# Mutating a minibinder against UreD

The target is the urease accessory protein UreD from Brachybacterium.

Target sequence: MTRIAVERAAGPVRLHLAPGLLQPRLVSRGGTSAQVALVASGATLLGGDEVAVDVEVGDGCTLGIEDVGGTVAYESTGAPSRFDVRIRLGVGARLIWRAHPFVVTDGADVRRRTAITLGEGAALLLRETLVLGRTGERGGRLATALEARSTSGTPLLIEHLDLDGASPRPGVLGGHRVLDTALLLGRRPPEAPVDPADPVGPRVLHLEQPGAIGRALGASAHATDVAAMMESWAPAVGAGEGGA

Starting binder sequence: MKKIIEEKQLFDSLFLRLEFISGPNGPDMLIAKVYDVDDEGKETPRYQLFIYNYKEHDNETIKKLAKLVVYIFKI

This is the structural model for those sequences.
């Protein structure tokens, strides 16, 4: 299990980094903040691989995570592969995670789950870029589940998506193969114009409680509107010392 | 308690359903579902979104949510 934990200490924050199929690498740390890079240690994900990432940000701490490269899920010959993320934010804790593309190649079968717990006053900004297939492919199967709750257990948001590139339908990603997402919890994003006439441009859904889901479809996630959206939204989280 | 705001066929066997649920013992929530219906009438979910503590809003606000959901499933 890959583990990234940050907690307050008398001096710089205390970090607990444990490798799994992904390796966390310290980039920098300060009195209340840390920046961590995630690096794949080999070919991942092969069929039946289980990636588990546990992220814990202690009270008043700020954590930035950036993936060093994208992840590619390869053909499954048996059991599906799994990519499980657990995020726990303490009181006033802040996390910005700039994830890189997750590519589900032909013949892959992937179950991806994210569980988020937010303490009082906590904030989260998370990028998720899902790609059905490499160039020239349709893509494999991808089932995603995301759940966000307060530390009291009160649900905030649940989202499930089931995609199958091998069985393309007109209503699957609108014929595109990239679904790019920015998820903000605990804060309102800054007001920014969205072009409603752009049929594939980003859309923003505001949650009832502070938070928003920004989404774009496309052929490529590189330098997309979602990348700019992530940078536009990052100041709302207040992670400027370590992340921006 | 349960109010179906919109239910429509998107393409072939693929359907959209938007629901608002309110109740005395739980938070209000908005639910968006996209599902397949097979020849035997069995529903298989393809997308589900639950937004908790969601107050009932006017139809224009709910249509924005529907457009976001349909955006994922539109050619």
């Amino acid at each position: 299990m890959t583990r990234i934990a940050v907690e307050r200490a008398a001096g710089p924050v205390r970090l607990h980094l444990a490798p799994g199929l992904l390796q966390p690498r310290l980039v920098s740390r300060g009195g209340t903040s840390a920046q961590v890079a995630l690096v794949a240690s080999g070919a991942t994900l092969l069929g039946g691989d289980e990636v588990a990432v546990d992220v814990e940000v202690g009270d008043g701490c700020t954590l930035g995570i950036e993936d060093v490269g994208g992840t590619v899920a390869y053909e499954s010959t048996g059991a599906p592969s799994r990519f499980d993320v657990r995020i726990r934010l303490g009181v006033g804790a802040r996390l910005i995670w700039r994830a890189h593309p997750f590519v589900v190649t032909d013949g892959a079968d992937v179950r991806r789950r994210t569980a988020i717990t937010l303490g009082e006053g906590a904030a989260l900004l998370l990028r998720e870029t899902l790609v059905l297939g490499r160039t020239g492919e349709r893509g494999g199967r991808l089932a995603t589940a995301l759940e966000a709750r307060s530390t009291s257990g009160t649900p905030l948001l649940i989202e499930h998506l089931d995609l199958d590139g091998a069985s393309p339908r007109p209503g699957v990603l609108g014929g595109h193969r990239v679904l790019d997402t920015a998820l903000l919890l605990g804060r309102r994003p800054p007001e920014a114009p969205v072009d409603p006439a752009d049929p594939v441009g980003p859309r923003v859904l505001h949650l009832e409680q502070p938070g928003a889901i920004g989404r774009a479809l496309g052929a490529s996630a590189h330098a997309t509107d979602v990348a700019a959206m992530m940078e536009s939204w990052a100041p709302a989280v207040g992670a400027g010392e370590g992340g921006a | 308690m349960k109010k179906i705001i919109e239910e429509k066929q998107l393409f072939d066997s693929l359907f959209l359903r938007l629901e608002f649920i309110s109740g005395p013992n739980g938070p209000d929530m908005l639910i968006a579902k996209v599902y397949d219906v097979d020849d035997e009438g069995k529903e298989t979910p393809r997308y589900q979104l639950f937004i908790y503590n969601y107050k009932e809003h006017d139809n224009e606000t709910i249509k924005k949510l529907a457009k976001l959901v349909v955006y994922i499933f539109k050619i």

Every structure and binding effect described here comes from computation rather than measurement.

## Round 1

Problem: The starting binder is the first reference. Its helix residue I72 makes a backbone hydrogen bond with the target's L173. What does I72V do?

Solution: Predicted affinity falls, so the reference stays. Valine keeps the bond, while binder L68 shifts from the target's R203 to R215. The shorter side chain may fill the space less well.

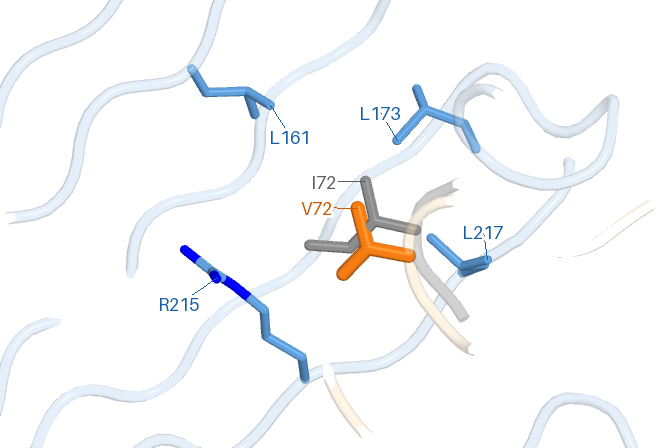
I72V near L161, L173, R215 and L217, with the old side chain gray, the new one orange and target residues blue. Throughout, dashed lines are the polar contacts of just the one model drawn; only those that persist from model to model count as bonds in the text.

## Round 2

Problem: Binder Y71, in the helix, lies against the target's V200, R203, A216 and L217 and hydrogen-bonds to the backbone of V200, G201 and L217. What happens when I72 changes too, in Y71K+I72V?

Solution: The pair is predicted to weaken binding greatly and is dropped. No reliable binding arrangement emerges. Since I72V alone costs less, lysine probably adds to the damage by bringing positive charge to a partly hydrophobic site flanked by arginine.

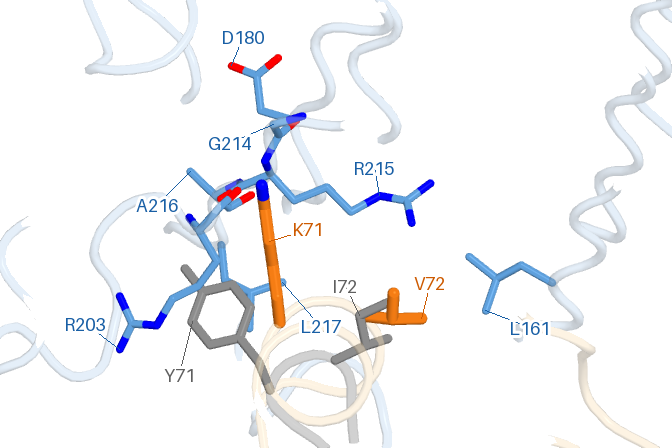
Y71K+I72V overlaid on the reference pose, near target R203, R215, A216 and L217.

## Round 3

Problem: How does I72M fare at the binder position that bonds to the target's L173?

Solution: It is predicted to be harmless, but the reference stays. Methionine adds a backbone bond to the target's G174, while binder K55 and H57 lose the target's E208. A long hydrophobic side chain seems acceptable here.

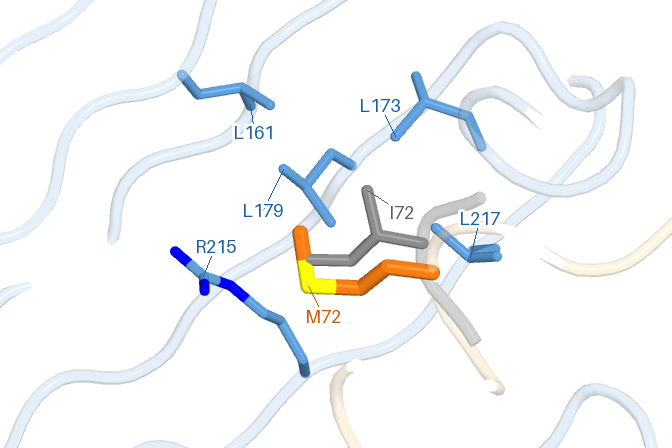
I72M beside target L161, L173 and L179.

## Round 4

Problem: Binder Y47, in the fourth strand, hydrogen-bonds to the target's E159 and rests against it and L161. Binder F73, in the helix, grazes the target's L161 and G171 to G174. What follows from Y47R+F73Q?

Solution: This variant is expected to be a much weaker binder and is discarded. Its placement is uncertain. Removing two aromatic rings may uncover the target's L161, though their effects cannot be separated.

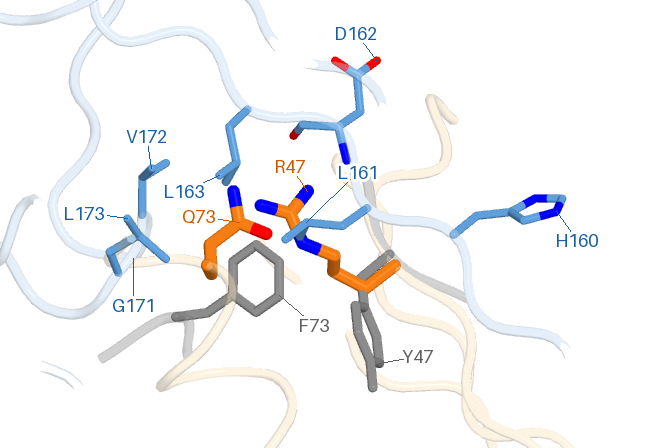
Y47R+F73Q overlaid on the reference pose, near target L161, V172 and L173.

## Round 5

Problem: Binder Y52, in the fourth strand, touches the target's P155, L156 and I158 and makes a backbone bond with L156. What is the effect of Y52L?

Solution: Predicted affinity falls sharply, leaving the reference unchanged. Leucine touches the same residues, but the backbone bond disappears, as do the contacts of binder K55 and H57 with the target's E208. These losses alone do not clearly explain so large a drop.

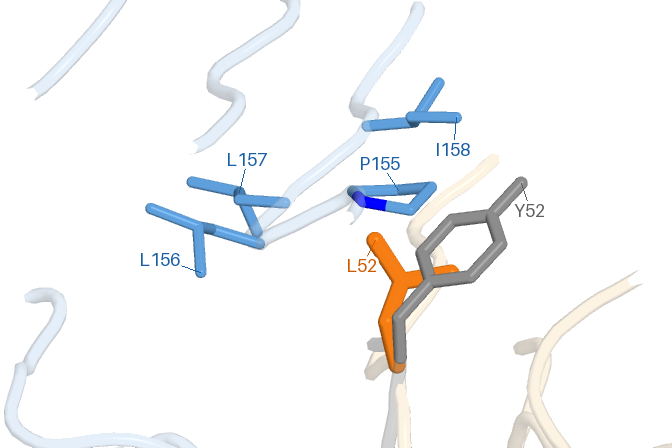
Y52L beside target P155, L156 and I158.

## Round 6

Problem: Binder L14, in the second strand, brushes the target's R169, Y47 engages its E159 and L161, and loop residue K74 makes a backbone bond with its G174. How does L14V+Y47R+K74Q compare?

Solution: The set is predicted to be very harmful and is rejected. The binder cannot be placed with confidence. Y47R, shared with round 4, is a suspect but is not isolated.

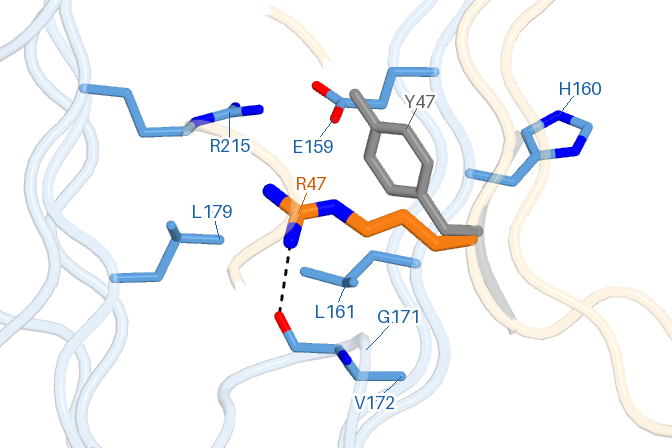
Y47R near target E159, L161 and R215.

## Round 7

Problem: Binder Q48 pairs its strand backbone with the target's H160, and Y52 meets the target's P155, L156 and I158. What does Q48E+Y52P do?

Solution: It is predicted to strengthen binding and becomes the reference. E48 keeps the pairing and adds a hydrogen bond to the target's H160. P52 touches the target's P155 and L156 without the backbone bond, so that bond appears dispensable. Glutamate may suit the histidine, and proline may stiffen the strand's end, but neither can be credited alone.

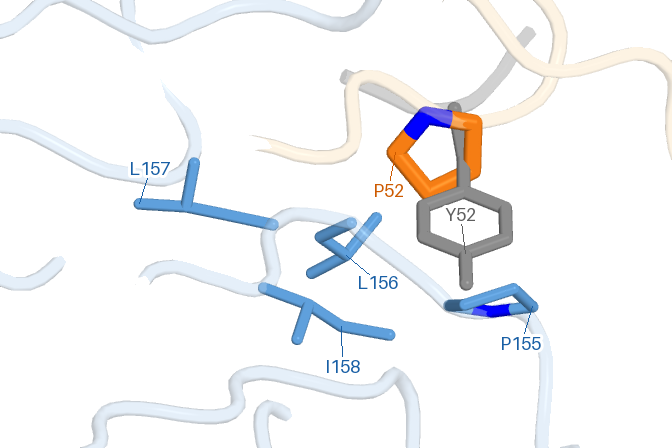
Y52P beside target P155 and L156.

## Round 8

Problem: Binder Y47 engages the target's E159 and L161, while P52 sits against its P155 and L156. What comes of Y47N+P52L?

Solution: Predicted affinity falls steeply, and the pair is dropped. No dependable pose is found. Asparagine lacks tyrosine's broad surface, and leucine at 52 already fared poorly, so both may contribute.

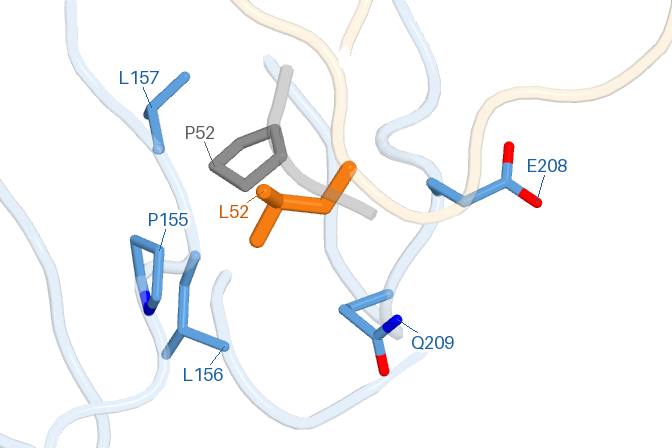
P52L overlaid on the reference pose, near target P155, L156 and L157.

## Round 9

Problem: Binder R46, in the fourth strand, forms a backbone bond and a salt bridge with the target's D162, but lies near the target's like-charged R169. Binder L65, in the helix, touches the target's L205. How does R46Y+L65F fare?

Solution: Predicted affinity holds about steady, and the reference stays. Y46 keeps the backbone bond and leans on the target's R169, while F65 still meets L205. Relief of repulsion may offset the lost salt bridge.

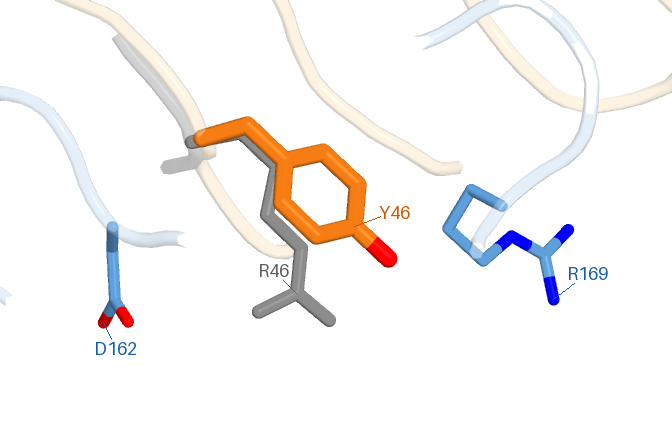
R46Y beside target D162 and R169.

## Round 10

Problem: Binder P27, in a loop, touches the target's P155, and E48 bonds to its H160. What does P27F+E48R do?

Solution: The pair is predicted to weaken binding and is not kept. Both positions retain their partners, and R48 even adds packing against the target's H160, though binder K55 loses the target's E208. The contacts offer little explanation.

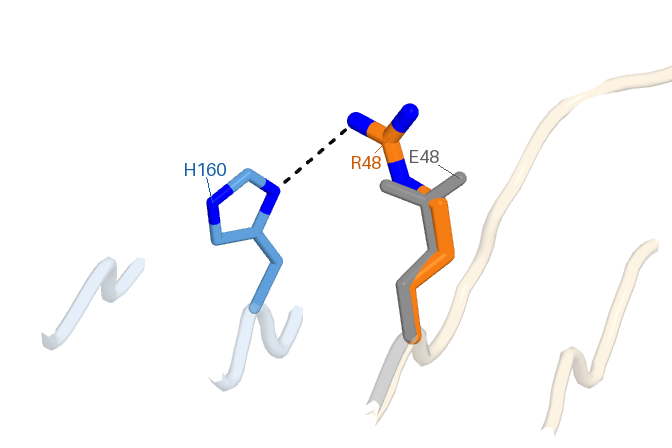
E48R beside target H160.

## Round 11

Problem: Binder R46 lies by the target's D162 and R169. Y71 touches the target's R203, A216 and L217 and hydrogen-bonds to nearby backbone, while terminal I75 grazes the target's G171. What is the result of R46I+Y71L+I75N?

Solution: This variant is expected to be a stronger binder and is the new reference. I46 keeps its backbone bond and rests on the target's R169. L71 gives up the hydrogen bonds but nestles among the target's V200, R203, R215, A216 and L217, while N75 makes no lasting contact. Binder L49, Y54 and L68 gain the target's L157, E208 and I213, respectively. Less repulsion and a snugger helix are plausible causes, but no mutation is isolated.

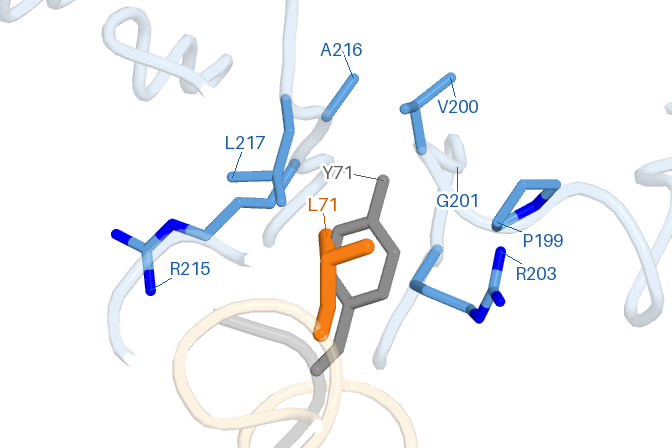
Y71L among target V200, R203, R215, A216 and L217.

## Round 12

Problem: Binder D12, in a loop, skims the target's P170, and L71 occupies the site between the target's V200 and L217. How does D12F+L71F compare?

Solution: It is predicted to be harmful, so the reference stands. F12 settles against the target's P170, but F71 loses R215 and A216, and binder Y54, L68 and I72 also shed contacts. The ring at 71 may shift the helix, though D12F could equally be responsible.

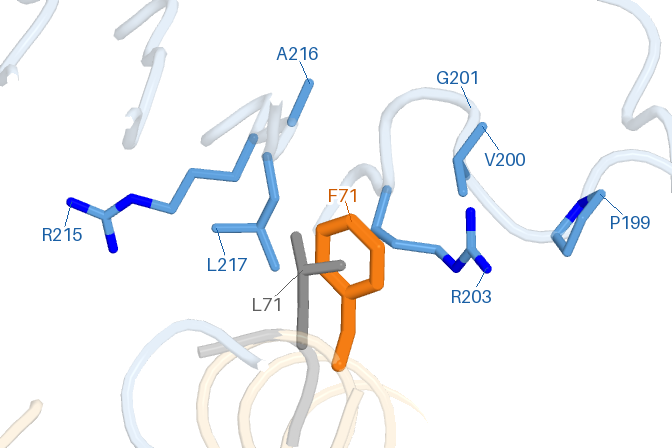
L71F near target V200, R203 and L217.

## Round 13

Problem: Binder K64, in the helix, makes only glancing contact with the target's L205. What does K64E do?

Solution: Predicted affinity rises, and K64E joins the reference. Glutamate lies against the target's L205 and H206 and hydrogen-bonds to both the backbone and side chain of H206. Unlike lysine, its side chain accepts hydrogen bonds, which probably anchors the helix to this strand. The gain comes despite binder D58 approaching the target's like-charged E208.

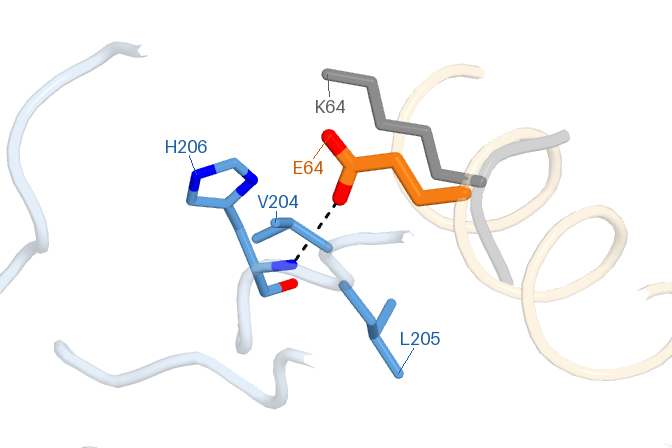
K64E beside target L205 and H206.

## Round 14

Problem: Binder F11, in the first strand, covers the target's P170 and G171. L49, in the fourth, touches the target's L157 and E159, and L71 meets its V200, R203, R215 and L217. What follows from F11M+L49I+L71F?

Solution: The set is predicted to be harmless but is not adopted. M11 retains the target's P170, I49 keeps both partners, and F71 trades R215 for G201 and A216. Phenylalanine thus seems tolerable at 71, at least in this company.

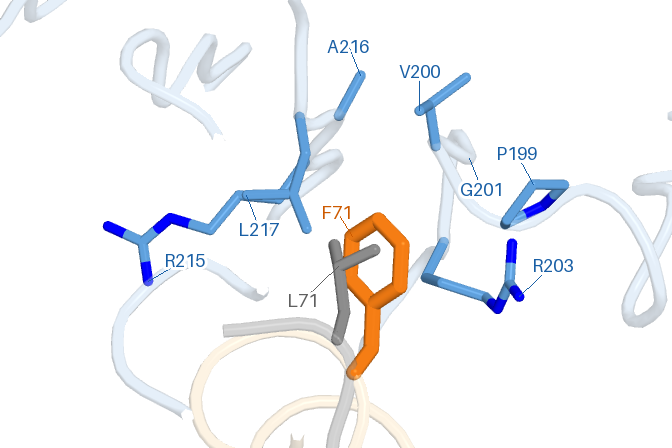
L71F among target V200, G201, R203, A216 and L217.

## Round 15

Problem: Binder D58, in a loop, lies near the target's E208, E64 bonds to its H206, and L71 fills the site by its V200 and L217. What is the effect of D58S+E64Y+L71P?

Solution: Predicted affinity falls a long way, and the reference is retained. S58 removes the repulsion, but Y64 loses the target's H206 and P71 only skims G174 and L217. Two anchors probably go at once, and proline may also distort the helix.

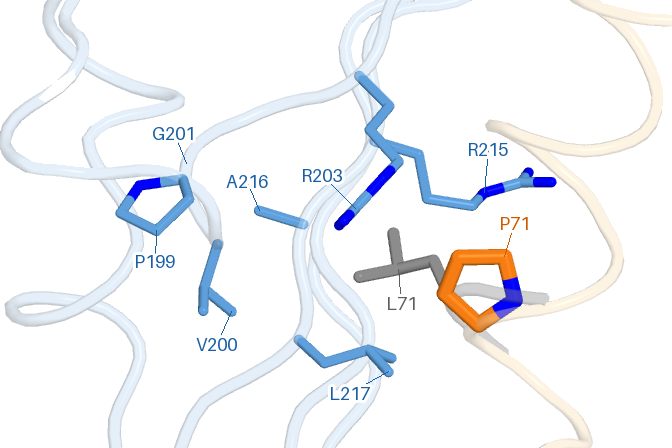
L71P near target V200, R203 and L217.

## Round 16

Problem: Binder F11 covers the target's P170 and G171, and D12 brushes that proline. D36, in the third strand, forms a salt bridge with the target's R169. How does F11A+D12E+D36L fare?

Solution: Predicted affinity is essentially unchanged, as is the reference. A11 still touches the target's P170, E12 has no steady partner, and L36 meets R169 without a salt bridge. Neither the ring nor the charge pair seems essential.

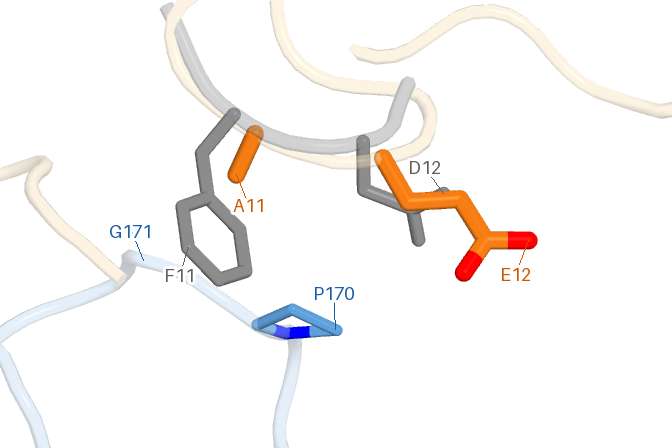
F11A+D12E beside target P170 and G171.

## Round 17

Problem: Binder F11 touches the target's P170 and G171, Y47 its E159 and L161, and E48 its H160. What does F11I+Y47R+E48S do?

Solution: It is predicted to weaken binding severely and is discarded. The pose is unresolved, as with every earlier replacement of Y47. Position 11 tolerates other residues, so the strand mutations are likelier causes. Arginine at 47 might attract the target's E159, but it could be repelled by R215.

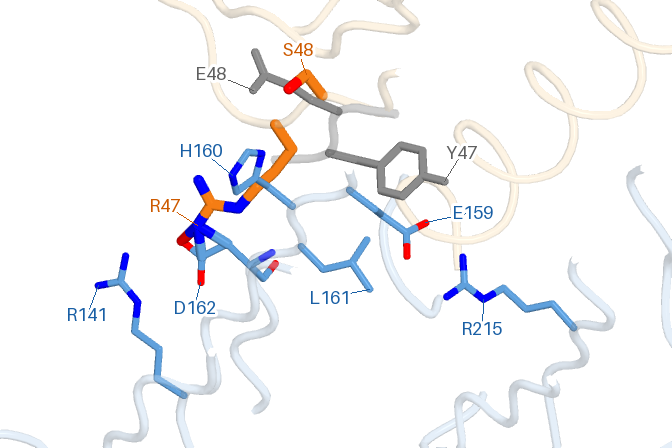
Y47R+E48S near target E159, H160, L161 and R215.

## Round 18

Problem: Binder F50, in the fourth strand, pairs its backbone with the target's I158 and lies against that side chain. What is the result of F50Y?

Solution: The mutation is predicted to be harmless, and the reference stays. Tyrosine preserves both interactions, although binder E48 loses its extra hydrogen bond to the target's H160. The added hydroxyl apparently contributes little.

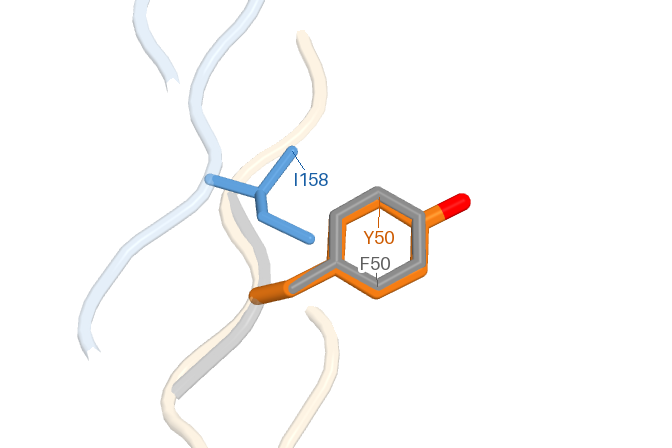
F50Y beside target I158.

## What the predictions favor

The best design is the reference from round 13, carrying R46I+Y47's neighbor mutation Q48E, together with Y52P+K64E+Y71L+I75N. It is expected to be a much stronger binder than the start, and its modelled interface is confident.

Final binder sequence: MKKIIEEKQLFDSLFLRLEFISGPNGPDMLIAKVYDVDDEGKETPIYELFIPNYKEHDNETIKELAKLVVLIFKN

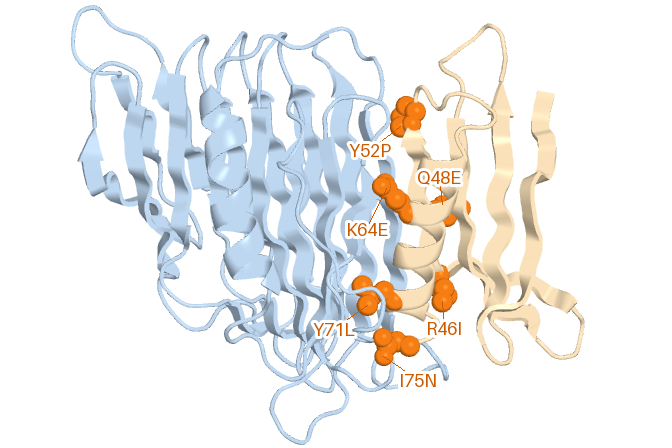
The final complex, with the target pale blue, the binder pale orange and the side chains that differ from the start as orange spheres.

The predictions favor a binder strand whose positions 46, 48 and 50 pair with the backbone of the target's D162, H160 and I158. Along it, they favor tyrosine at 47 and accept either phenylalanine or tyrosine at 50. Isoleucine at 46, glutamate at 48 and proline at 52 belong to improved combinations, although their separate contributions are unknown.

On the binder helix, glutamate at 64 has the clearest support, bonding to the target's H206. Hydrophobic residues at 65 and 68 cover the target's L205, leucine at 71 fits by its V200 and L217, and isoleucine or methionine suits 72. Binder positions 11 and 36 appear permissive.

The predictions argue against leucine at binder position 52 and valine at 72. They also disfavor lysine or proline at 71 and arginine or asparagine at 47, although those mutations appear only alongside others.